Side-chain swaps in a minibinder against a hemerythrin-like protein

The starting design is a 91-residue minibinder that lays two helices across a helical face of its target, a hemerythrin-like domain-containing protein from Alphaproteobacteria.

Target sequence: MPLDHDTITRQLTRHIEMQSALCDALEKIADGLPETTNAQRLLHLARTIHPTIHSAHRFEEQVLFPALEQAEADTEALSETLNRLHFEHLEDEGFAQELYDEMIGFATGQVARDAERLGYMLRGFFEGLRRHLAFEKEHLIPMLKHERAH

Starting design: MKKRSPEVDHYIGKLIRIFKRYRLRLKYGGDDSSYDYDRFRKQIYKFLSKIDKKDLRELKELFKKEIKNAENPEQAEFFRLLYEIVKELLR

The predicted pose of the binder on its target:
Amino acid sequence: MPLDHDTITRQLTRHIEMQSALCDALEKIADGLPETTNAQRLLHLARTIHPTIHSAHRFEEQVLFPALEQAEADTEALSETLNRLHFEHLEDEGFAQELYDEMIGFATGQVARDAERLGYMLRGFFEGLRRHLAFEKEHLIPMLKHERAH
Amino acid sequence: MKKRSPEVDHYIGKLIRIFKRYRLRLKYGGDDSSYDYDRFRKQIYKFLSKIDKKDLRELKELFKKEIKNAENPEQAEFFRLLYEIVKELLR
């Protein structure tokens, strides 16, 4: 049974909020470098990255994108937009794995790890994710509510 | 006059970001270059394998040009890798 647009909007909003909270937590780590939070807190945060974005990506590709295509009826502009978002998902999941490995290596190191490298990777990841989320909030949510995206 | 697909620019931008992260890992002490290279190549292959064949044909010609115009050996090697993978996917 397909979900209605109000339910899809609530679920998308929850995923955006969870990913935004992830970005905020990652930014706090980056802002504190080279001084670190304790290793256990870093490890716990690192373990959340992939599940958080992957859960959102599955929802978007399995539920949201088909619902948008059904509502907007085969526009070429919509198809190009959804394809772009799909490739952002692929990029972000690869980046998430790289970031996880970097955070684990940093947290388990006994001597100075390269805080500059970790900082670059953290900021690259959460800045890219924030742009992705801003696009979804600004452009996809209105499509679900009605014809405002036309 | 040759007109580029609007999606090709988005693909190139993302592929370059993957490459820059790989270079960053090497620059900051990636001692296991085989592991880092395997991850990088896997990401590139997965990304390219999702692109439709029409855009892959356009990318193939663009990558060939970029090999010739590369600013340094590392950039040439990157575009050669892209070119070879696209050739494989179009077979």
């Amino acid at each position: 049974m397909p979900l209605d647009h109000d339910t899809i909007t609530r679920q998308l909003t929850r995923h955006i909020e969870m990913q935004s909270a992830l970005c905020d937590a990652l930014e706090k780590i980056a802002d504190g470098l080279p001084e670190t939070t304790n290793a256990q807190r870093l490890l716990h945060l690192a373990r959340t990255i992939h599940p958080t974005i992957h859960s959102a990506h599955r929802f978007e590709e399995q539920v949201l994108f088909p619902a948008l295509e059904q509502a907007e009826a085969d526009t070429e502009a919509l198809s190009e937009t959804l394809n772009r978002l799909h490739f952002e998902h692929l990029e972000d999941e690869g980046f998430a794995q790289e970031l996880y490995d970097e955070m684990i290596g940093f947290a388990t190191g006994q001597v100075a790890r390269d805080a500059e490298r970790l900082g670059y990777m953290l900021r690259g990841f959460f800045e890219g994710l924030r742009r992705h989320l801003a696009f979804e909030k600004e452009h996809l949510i209105p499509m679900l509510k009605h014809e405002r995206a036309h | 006059m040759k007109k580029r697909s609007p999606e090709v620019d988005h693909y190139i931008g993302k592929l370059i970001r993957i490459f820059k992260r790989y270079r960053l890992r090497l620059k900051y002490g990636g001692d296991d270059s085989s592991y880092d290279y395997d991850r990088f190549r896997k990401q590139i292959y997965k990304f390219l394998s999702k692109i439709d064949k029409k855009d892959l044909r356009e990318l193939k010609e663009l990558f060939k040009k970029e090999i010739k115009n590369a600013e340094n050996p590392e950039q040439a090697e990157f575009f050669r890798l892209l070119y070879e993978i696209v050739k494989e996917l179009l077979r």

The binder's first helix runs from Glu7, beside target Glu80, to Tyr28, against target Glu116 and Arg117. Along the way, binder Arg17 and Arg21 form salt bridges with target Glu91 and Glu98. Target Phe87 is surrounded by binder Tyr11 and Lys14 from the first helix, Phe47 and Lys50 from the second, and Ile51 from the following loop.

All structures here, and every gain, loss or lack of change, are estimated by computation rather than measured. Each round makes one or more swaps in the parent, the best design so far.

Round 1 makes R25I in the first helix, and computed binding goes down. Binder Arg25 lies against target Arg117 and makes a backbone hydrogen bond with it. Isoleucine, shorter and without a polar tip, keeps no lasting contact, and the binder adopts a different pose.

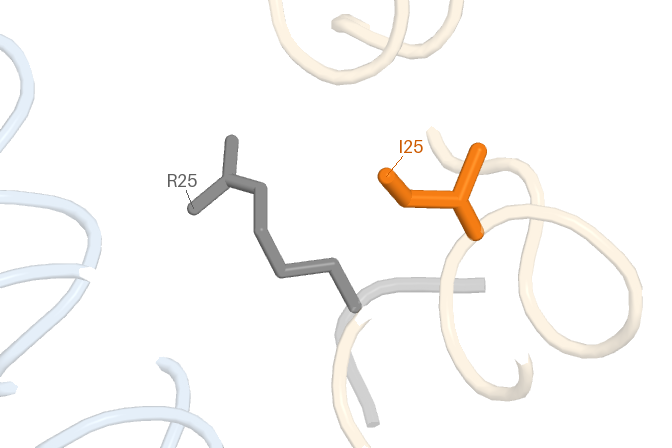
R25I with the old binder laid onto the new pose, the old side chain gray and the new orange; target residues, blue in other close-ups, are too distant to draw. Throughout, dashed lines are the polar contacts of just the one model drawn; only those that persist from model to model count as bonds in the text.

Round 2 tries R25Q, with a large predicted loss. Glutamine also lets go of target Arg117, the pose shifts, and hydrogen bonds from binder His10 to target Arg84 and binder Gln43 to target Glu98 disappear. In this parent, polarity alone apparently cannot replace arginine.

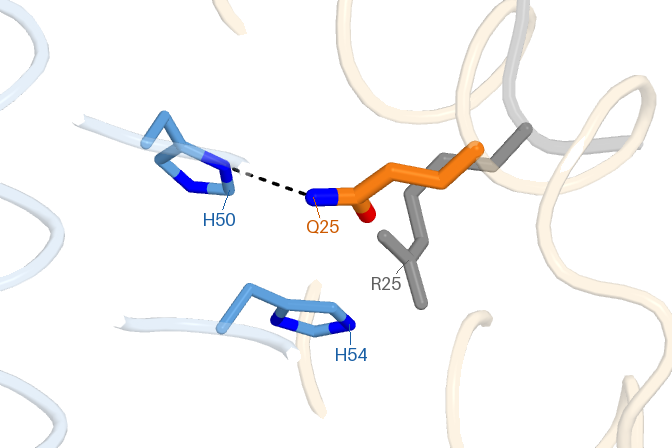
R25Q with the old binder laid onto the new pose, showing target His50 and His54.

Round 3 combines E7Y, R17I and R25G and is predicted to be strongly deleterious. The swaps remove first-helix side chains that meet target Asn83, Glu91 and Arg117, respectively. No reliable pose emerges, and the damage cannot be divided among them.

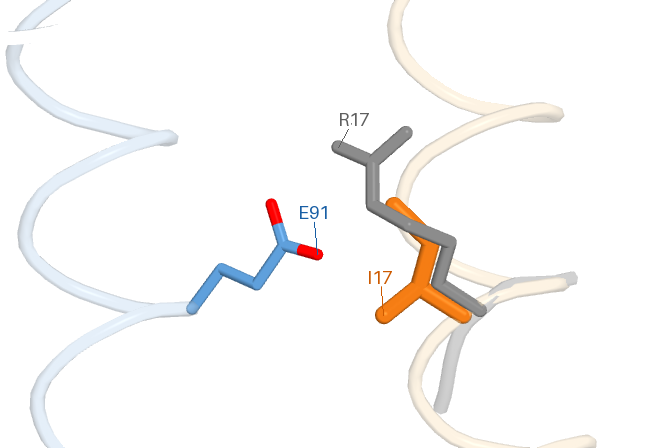
R17I overlaid on the parent's pose, beside target Glu91.

With K14I, Y28G and R39Q in round 4, the modelled interaction gets much weaker. In the parent, Lys14 rests against target Phe87, Glu88 and Glu91, Tyr28 hydrogen-bonds to target Glu116, and Arg39 pairs with target Asp101. The variant cannot be placed with confidence. Losing a whole aromatic ring to glycine is a plausible cost, but no swap is isolated.

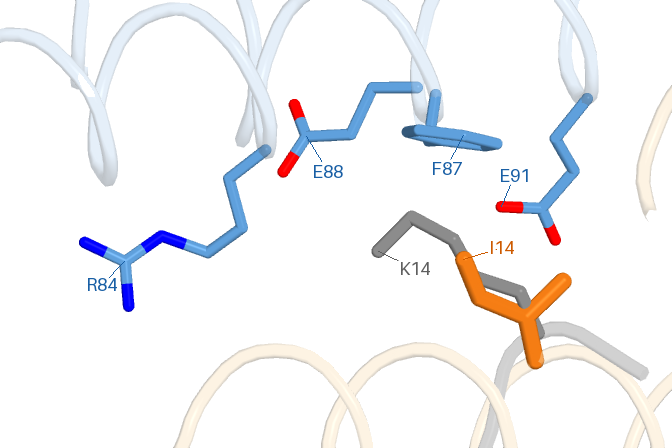
K14I overlaid on the parent's pose, with target Arg84, Phe87, Glu88 and Glu91.

Round 5 makes F47L in the second helix, and computed binding drops sharply. Binder Phe47 packs against target Phe87, and with leucine the docking becomes uncertain. Since leucine is also hydrophobic, the ring's size or flat shape probably matters.

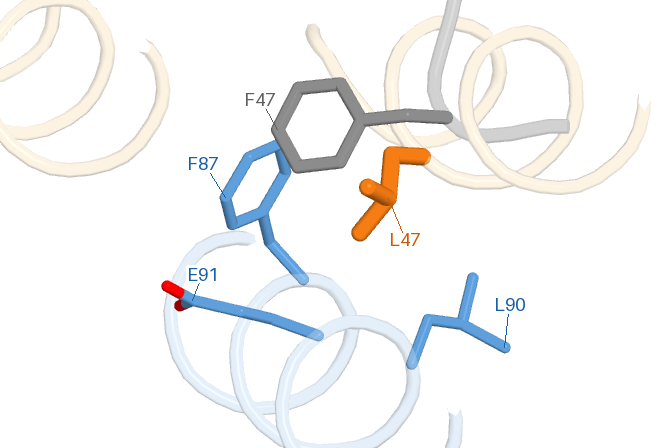
F47L with target Phe87, Leu90 and Glu91.

Round 6 brings H10S, R17Y and I51Y, a set predicted to be very damaging. It replaces the binder's hydrogen-bond partner for target Arg84, removes the charge facing target Glu91 and adds bulk beside target Phe87. Without a dependable pose, any of these could be responsible.

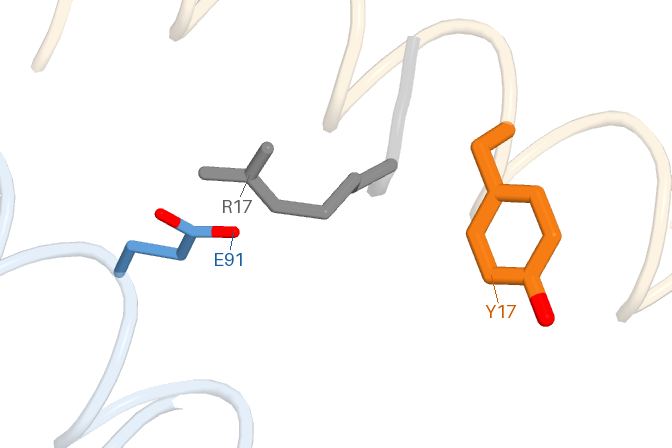
R17Y overlaid on the parent's pose, near target Glu91.

R21H, in round 7, gives a large predicted loss. Binder Arg21 lies on target Phe95 while pairing with target Glu98. Histidine is shorter and mostly uncharged, so it likely cannot do both jobs, and no convincing complex is found.

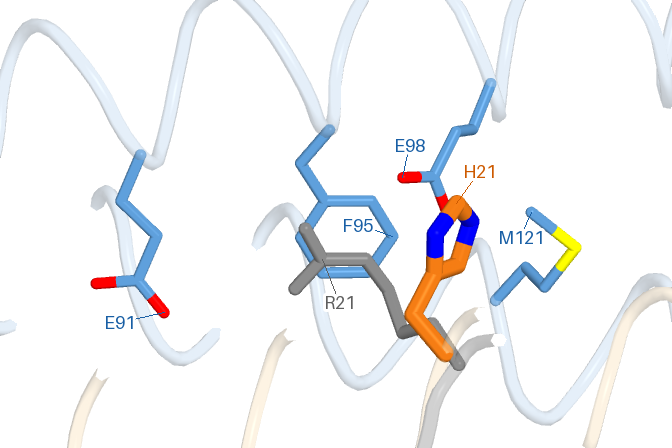
R21H overlaid on the parent's pose, with target Glu91, Phe95, Glu98 and Met121.

Round 8 combines E7T, H10Q and R39Q and is predicted to be beneficial. Binder Glu7 sits close to the like charge of target Glu80, whereas Thr7 only grazes that residue and target Asn83. Binder Gln10 still leans on target Arg84 without histidine's hydrogen bond, and binder Gln39 gives up the salt bridge to target Asp101. Relief of repulsion may outweigh the lost bonds, though the swaps are not separated. This variant becomes the parent.

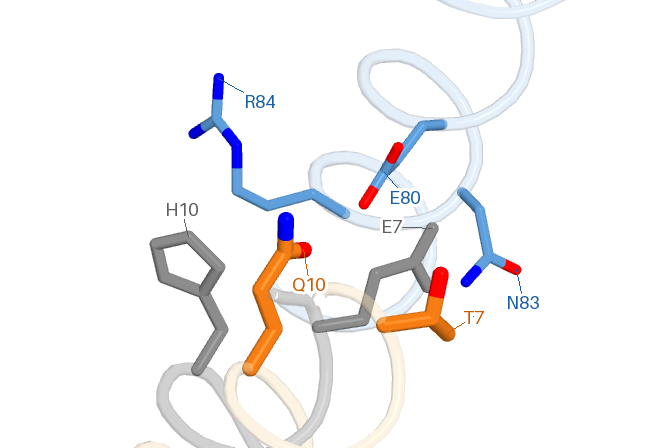
E7T and H10Q with target Glu80, Asn83 and Arg84.

Round 9 makes T7R, and computed binding goes up. Where threonine hardly reaches the target, arginine forms a salt bridge with target Glu80, hydrogen-bonds to target Ser79 and lies against target Asn83. A long, positive side chain seems to suit this acidic spot, and Arg7 is carried forward.

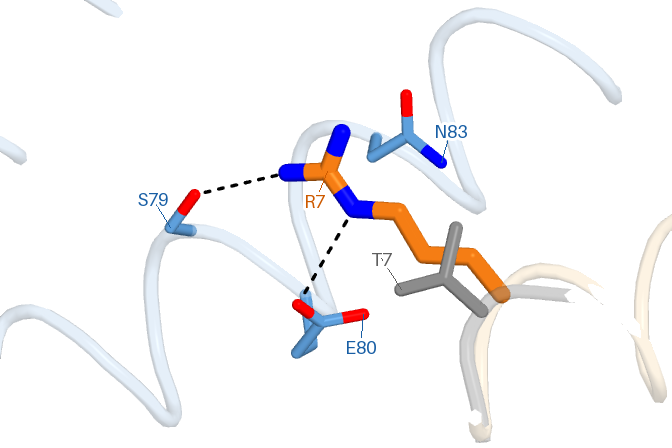
T7R with target Ser79, Glu80 and Asn83.

P6S, in round 10, is predicted to be neutral. Binder Pro6, early in the first helix, has no persistent contact, and serine only brushes target Glu80, so little changes at the interface. The parent keeps proline.

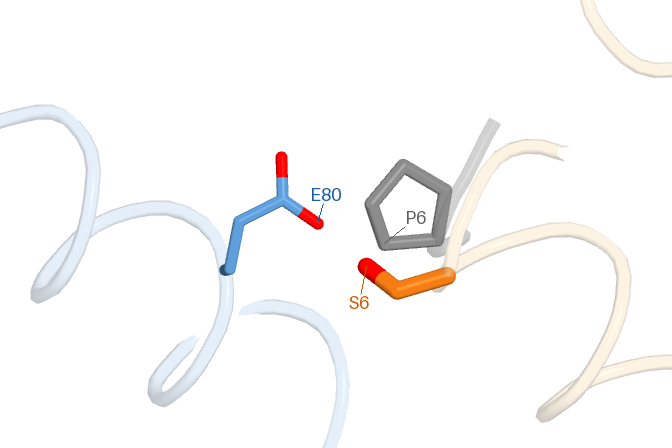
P6S beside target Glu80.

Round 11 tries L24A, which is predicted to be tolerated. Alanine packs against target Tyr120 as leucine does, and binder Gln43 picks up a hydrogen bond to target Glu98. Leucine's extra bulk appears dispensable, but the swap is not kept.

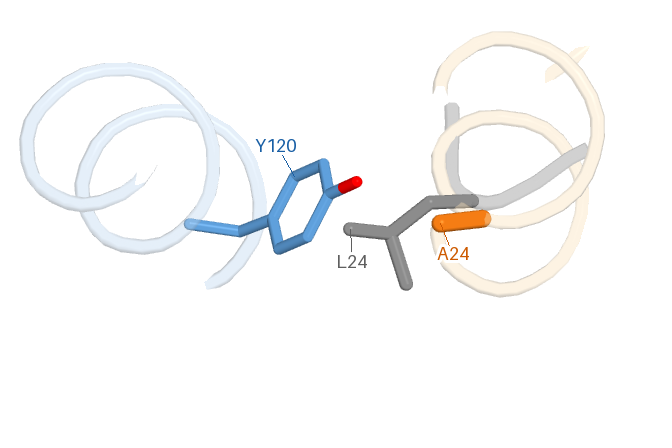
L24A beside target Tyr120.

Y35F in round 12 leaves computed binding about level. Binder Tyr35, in the second helix, hydrogen-bonds to target Asp101, which phenylalanine scarcely reaches without the hydroxyl. New hydrogen bonds from binder Gln39 to target Asp101 and binder Gln43 to target Glu98 may compensate. Tyr35 stays.

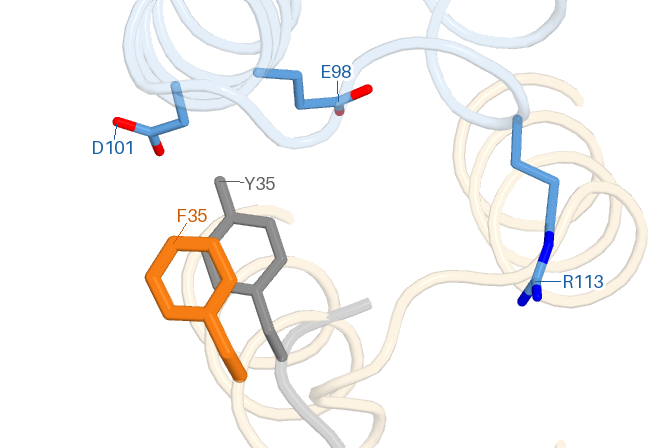
Y35F with target Glu98, Asp101 and Arg113.

Round 13 makes R17Q, L24M and F47E, and the modelled interaction gets far weaker. The binder loses a charge that pairs with target Glu91, alters its contact with target Tyr120 and offers target Phe87 a carboxylate in place of a ring. No pose is trustworthy. Round 5 makes F47E a likely contributor, without clearing the others.

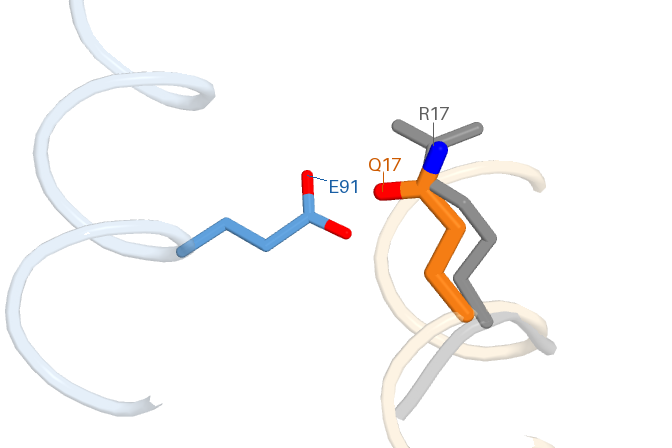
R17Q overlaid on the parent's pose, near target Glu91.

R21K, L24F and R25W, in round 14, bring a large predicted loss. In this parent, Arg21 and Arg25 both pair with target Glu98, and Arg25 also lies against target Arg117 and Met121. Lysine keeps the charge with less reach, while two large rings may crowd the area around target Tyr120. The placement is too uncertain to confirm either idea.

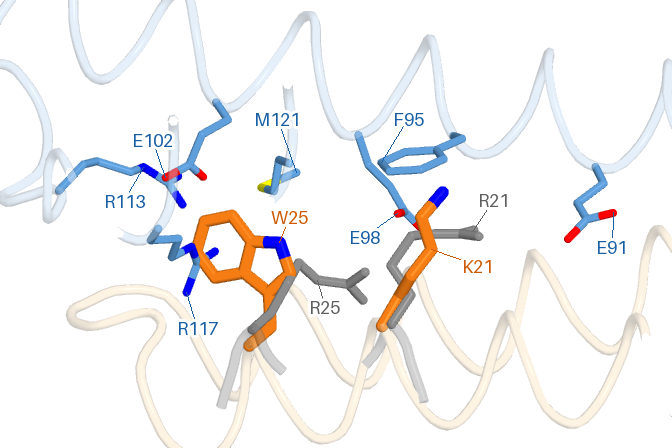
R25W and R21K overlaid on the parent's pose, with target residues including Phe95, Glu98, Arg117 and Met121.

Round 15 combines R17A, Q43N and I51M, and computed binding falls steeply. The swaps remove a salt bridge to target Glu91, shorten the side chain resting on target Gly94 and reshape a contact with target Phe87. The binder finds no clear position, and the individual costs are unknown.

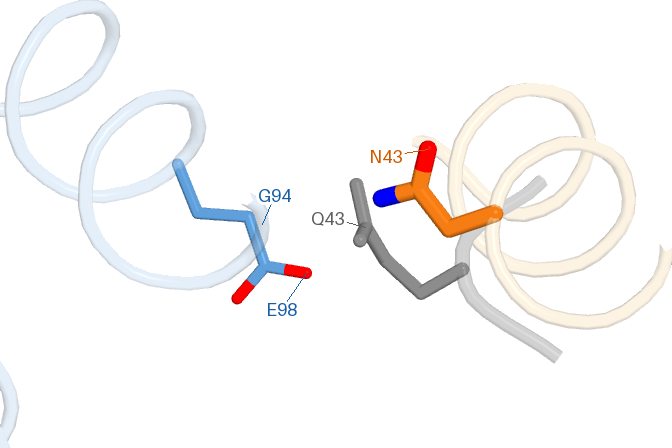
Q43N overlaid on the parent's pose, with target Gly94 and Glu98.

Round 16 tries F47Q, predicted to be highly deleterious. A polar amide replaces the ring against target Phe87, and no credible pose remains. Together with the leucine result, this suggests a need for aromatic packing here.

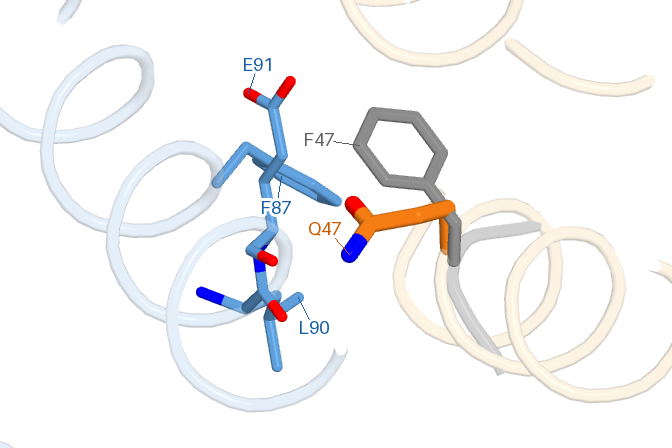
F47Q overlaid on the parent's pose, with target Phe87, Leu90 and Glu91.

Round 17 makes R25Q, G29A and K50H, together predicted to be neutral. Binder Gln25 trades the salt bridge with target Glu98 for a hydrogen bond and keeps touching target Met121, but leaves target Arg117, which binder Ala29, like glycine, only skims. Binder His50 retains lysine's packing against target Phe87 and Leu90 and adds a hydrogen bond to target His86. Elsewhere, binder Gln43 gains a hydrogen bond to target Glu98, and binder Asp36 loses its salt bridge to target Arg117. The contrast with round 2 may reflect the changed parent or the accompanying swaps. None of the three is kept.

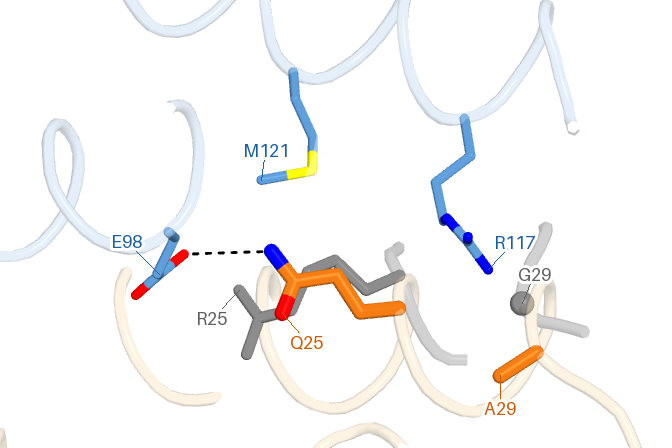
R25Q and G29A with target Glu98, Arg117 and Met121.

Round 18 makes K14I alone, for a predicted gain. Isoleucine keeps lysine's packing against target Phe87 and Glu91 but leaves target Glu88. Binder Arg21 gains a salt bridge to target Glu91, while binder Pro6 and Gln39 settle against target Glu80 and Glu98. A compact hydrophobic side chain plausibly fits better beside the target's ring, and the swap is kept. The loss in round 4 therefore probably arises from the other swaps or the different background.

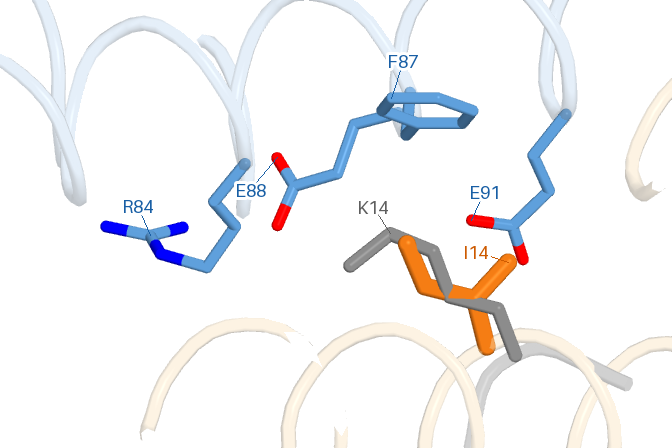
K14I with target Arg84, Phe87, Glu88 and Glu91.

The best design is the round 18 variant, which differs from the start by E7R, H10Q, K14I and R39Q. Its predicted binding is far better than the starting design's, and its interface is modelled with confidence.

Final design: MKKRSPRVDQYIGILIRIFKRYRLRLKYGGDDSSYDYDQFRKQIYKFLSKIDKKDLRELKELFKKEIKNAENPEQAEFFRLLYEIVKELLR

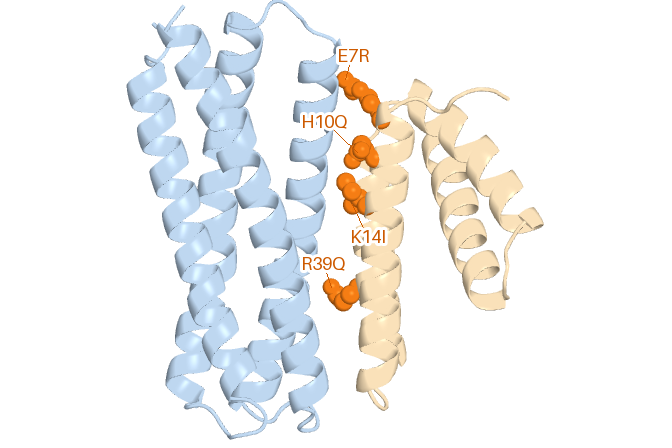
The whole final complex, with the target pale blue, the binder pale orange and the side chains that differ from the start as orange spheres.

The predictions favor a binder that surrounds target Phe87 with hydrophobic surface, supplied here by binder Tyr11, Ile14, Phe47, Ile51 and Lys50. The clearest evidence is for keeping phenylalanine at binder position 47 and for isoleucine over lysine at 14.

Around that patch, they favor long, positive side chains facing the target's glutamates. In the final model, binder Arg17 and Arg21 pair with target Glu91, and binder Arg25 with target Glu98. Every variant lacking Arg17 fares much worse, although each carries other swaps too. Binder position 7 also prefers arginine, which in the final model hydrogen-bonds to target Ser79 and Asn83 without the earlier salt bridge to target Glu80.

Binder positions 6, 24 and 35 offer some freedom, accepting serine, alanine and phenylalanine, respectively. The predictions argue against removing the ring at 47, putting histidine at 21 and, less directly, placing an acid near target Glu80. Replacing binder Arg25 is risky, since it is tolerated only as glutamine, in a later parent and alongside other swaps.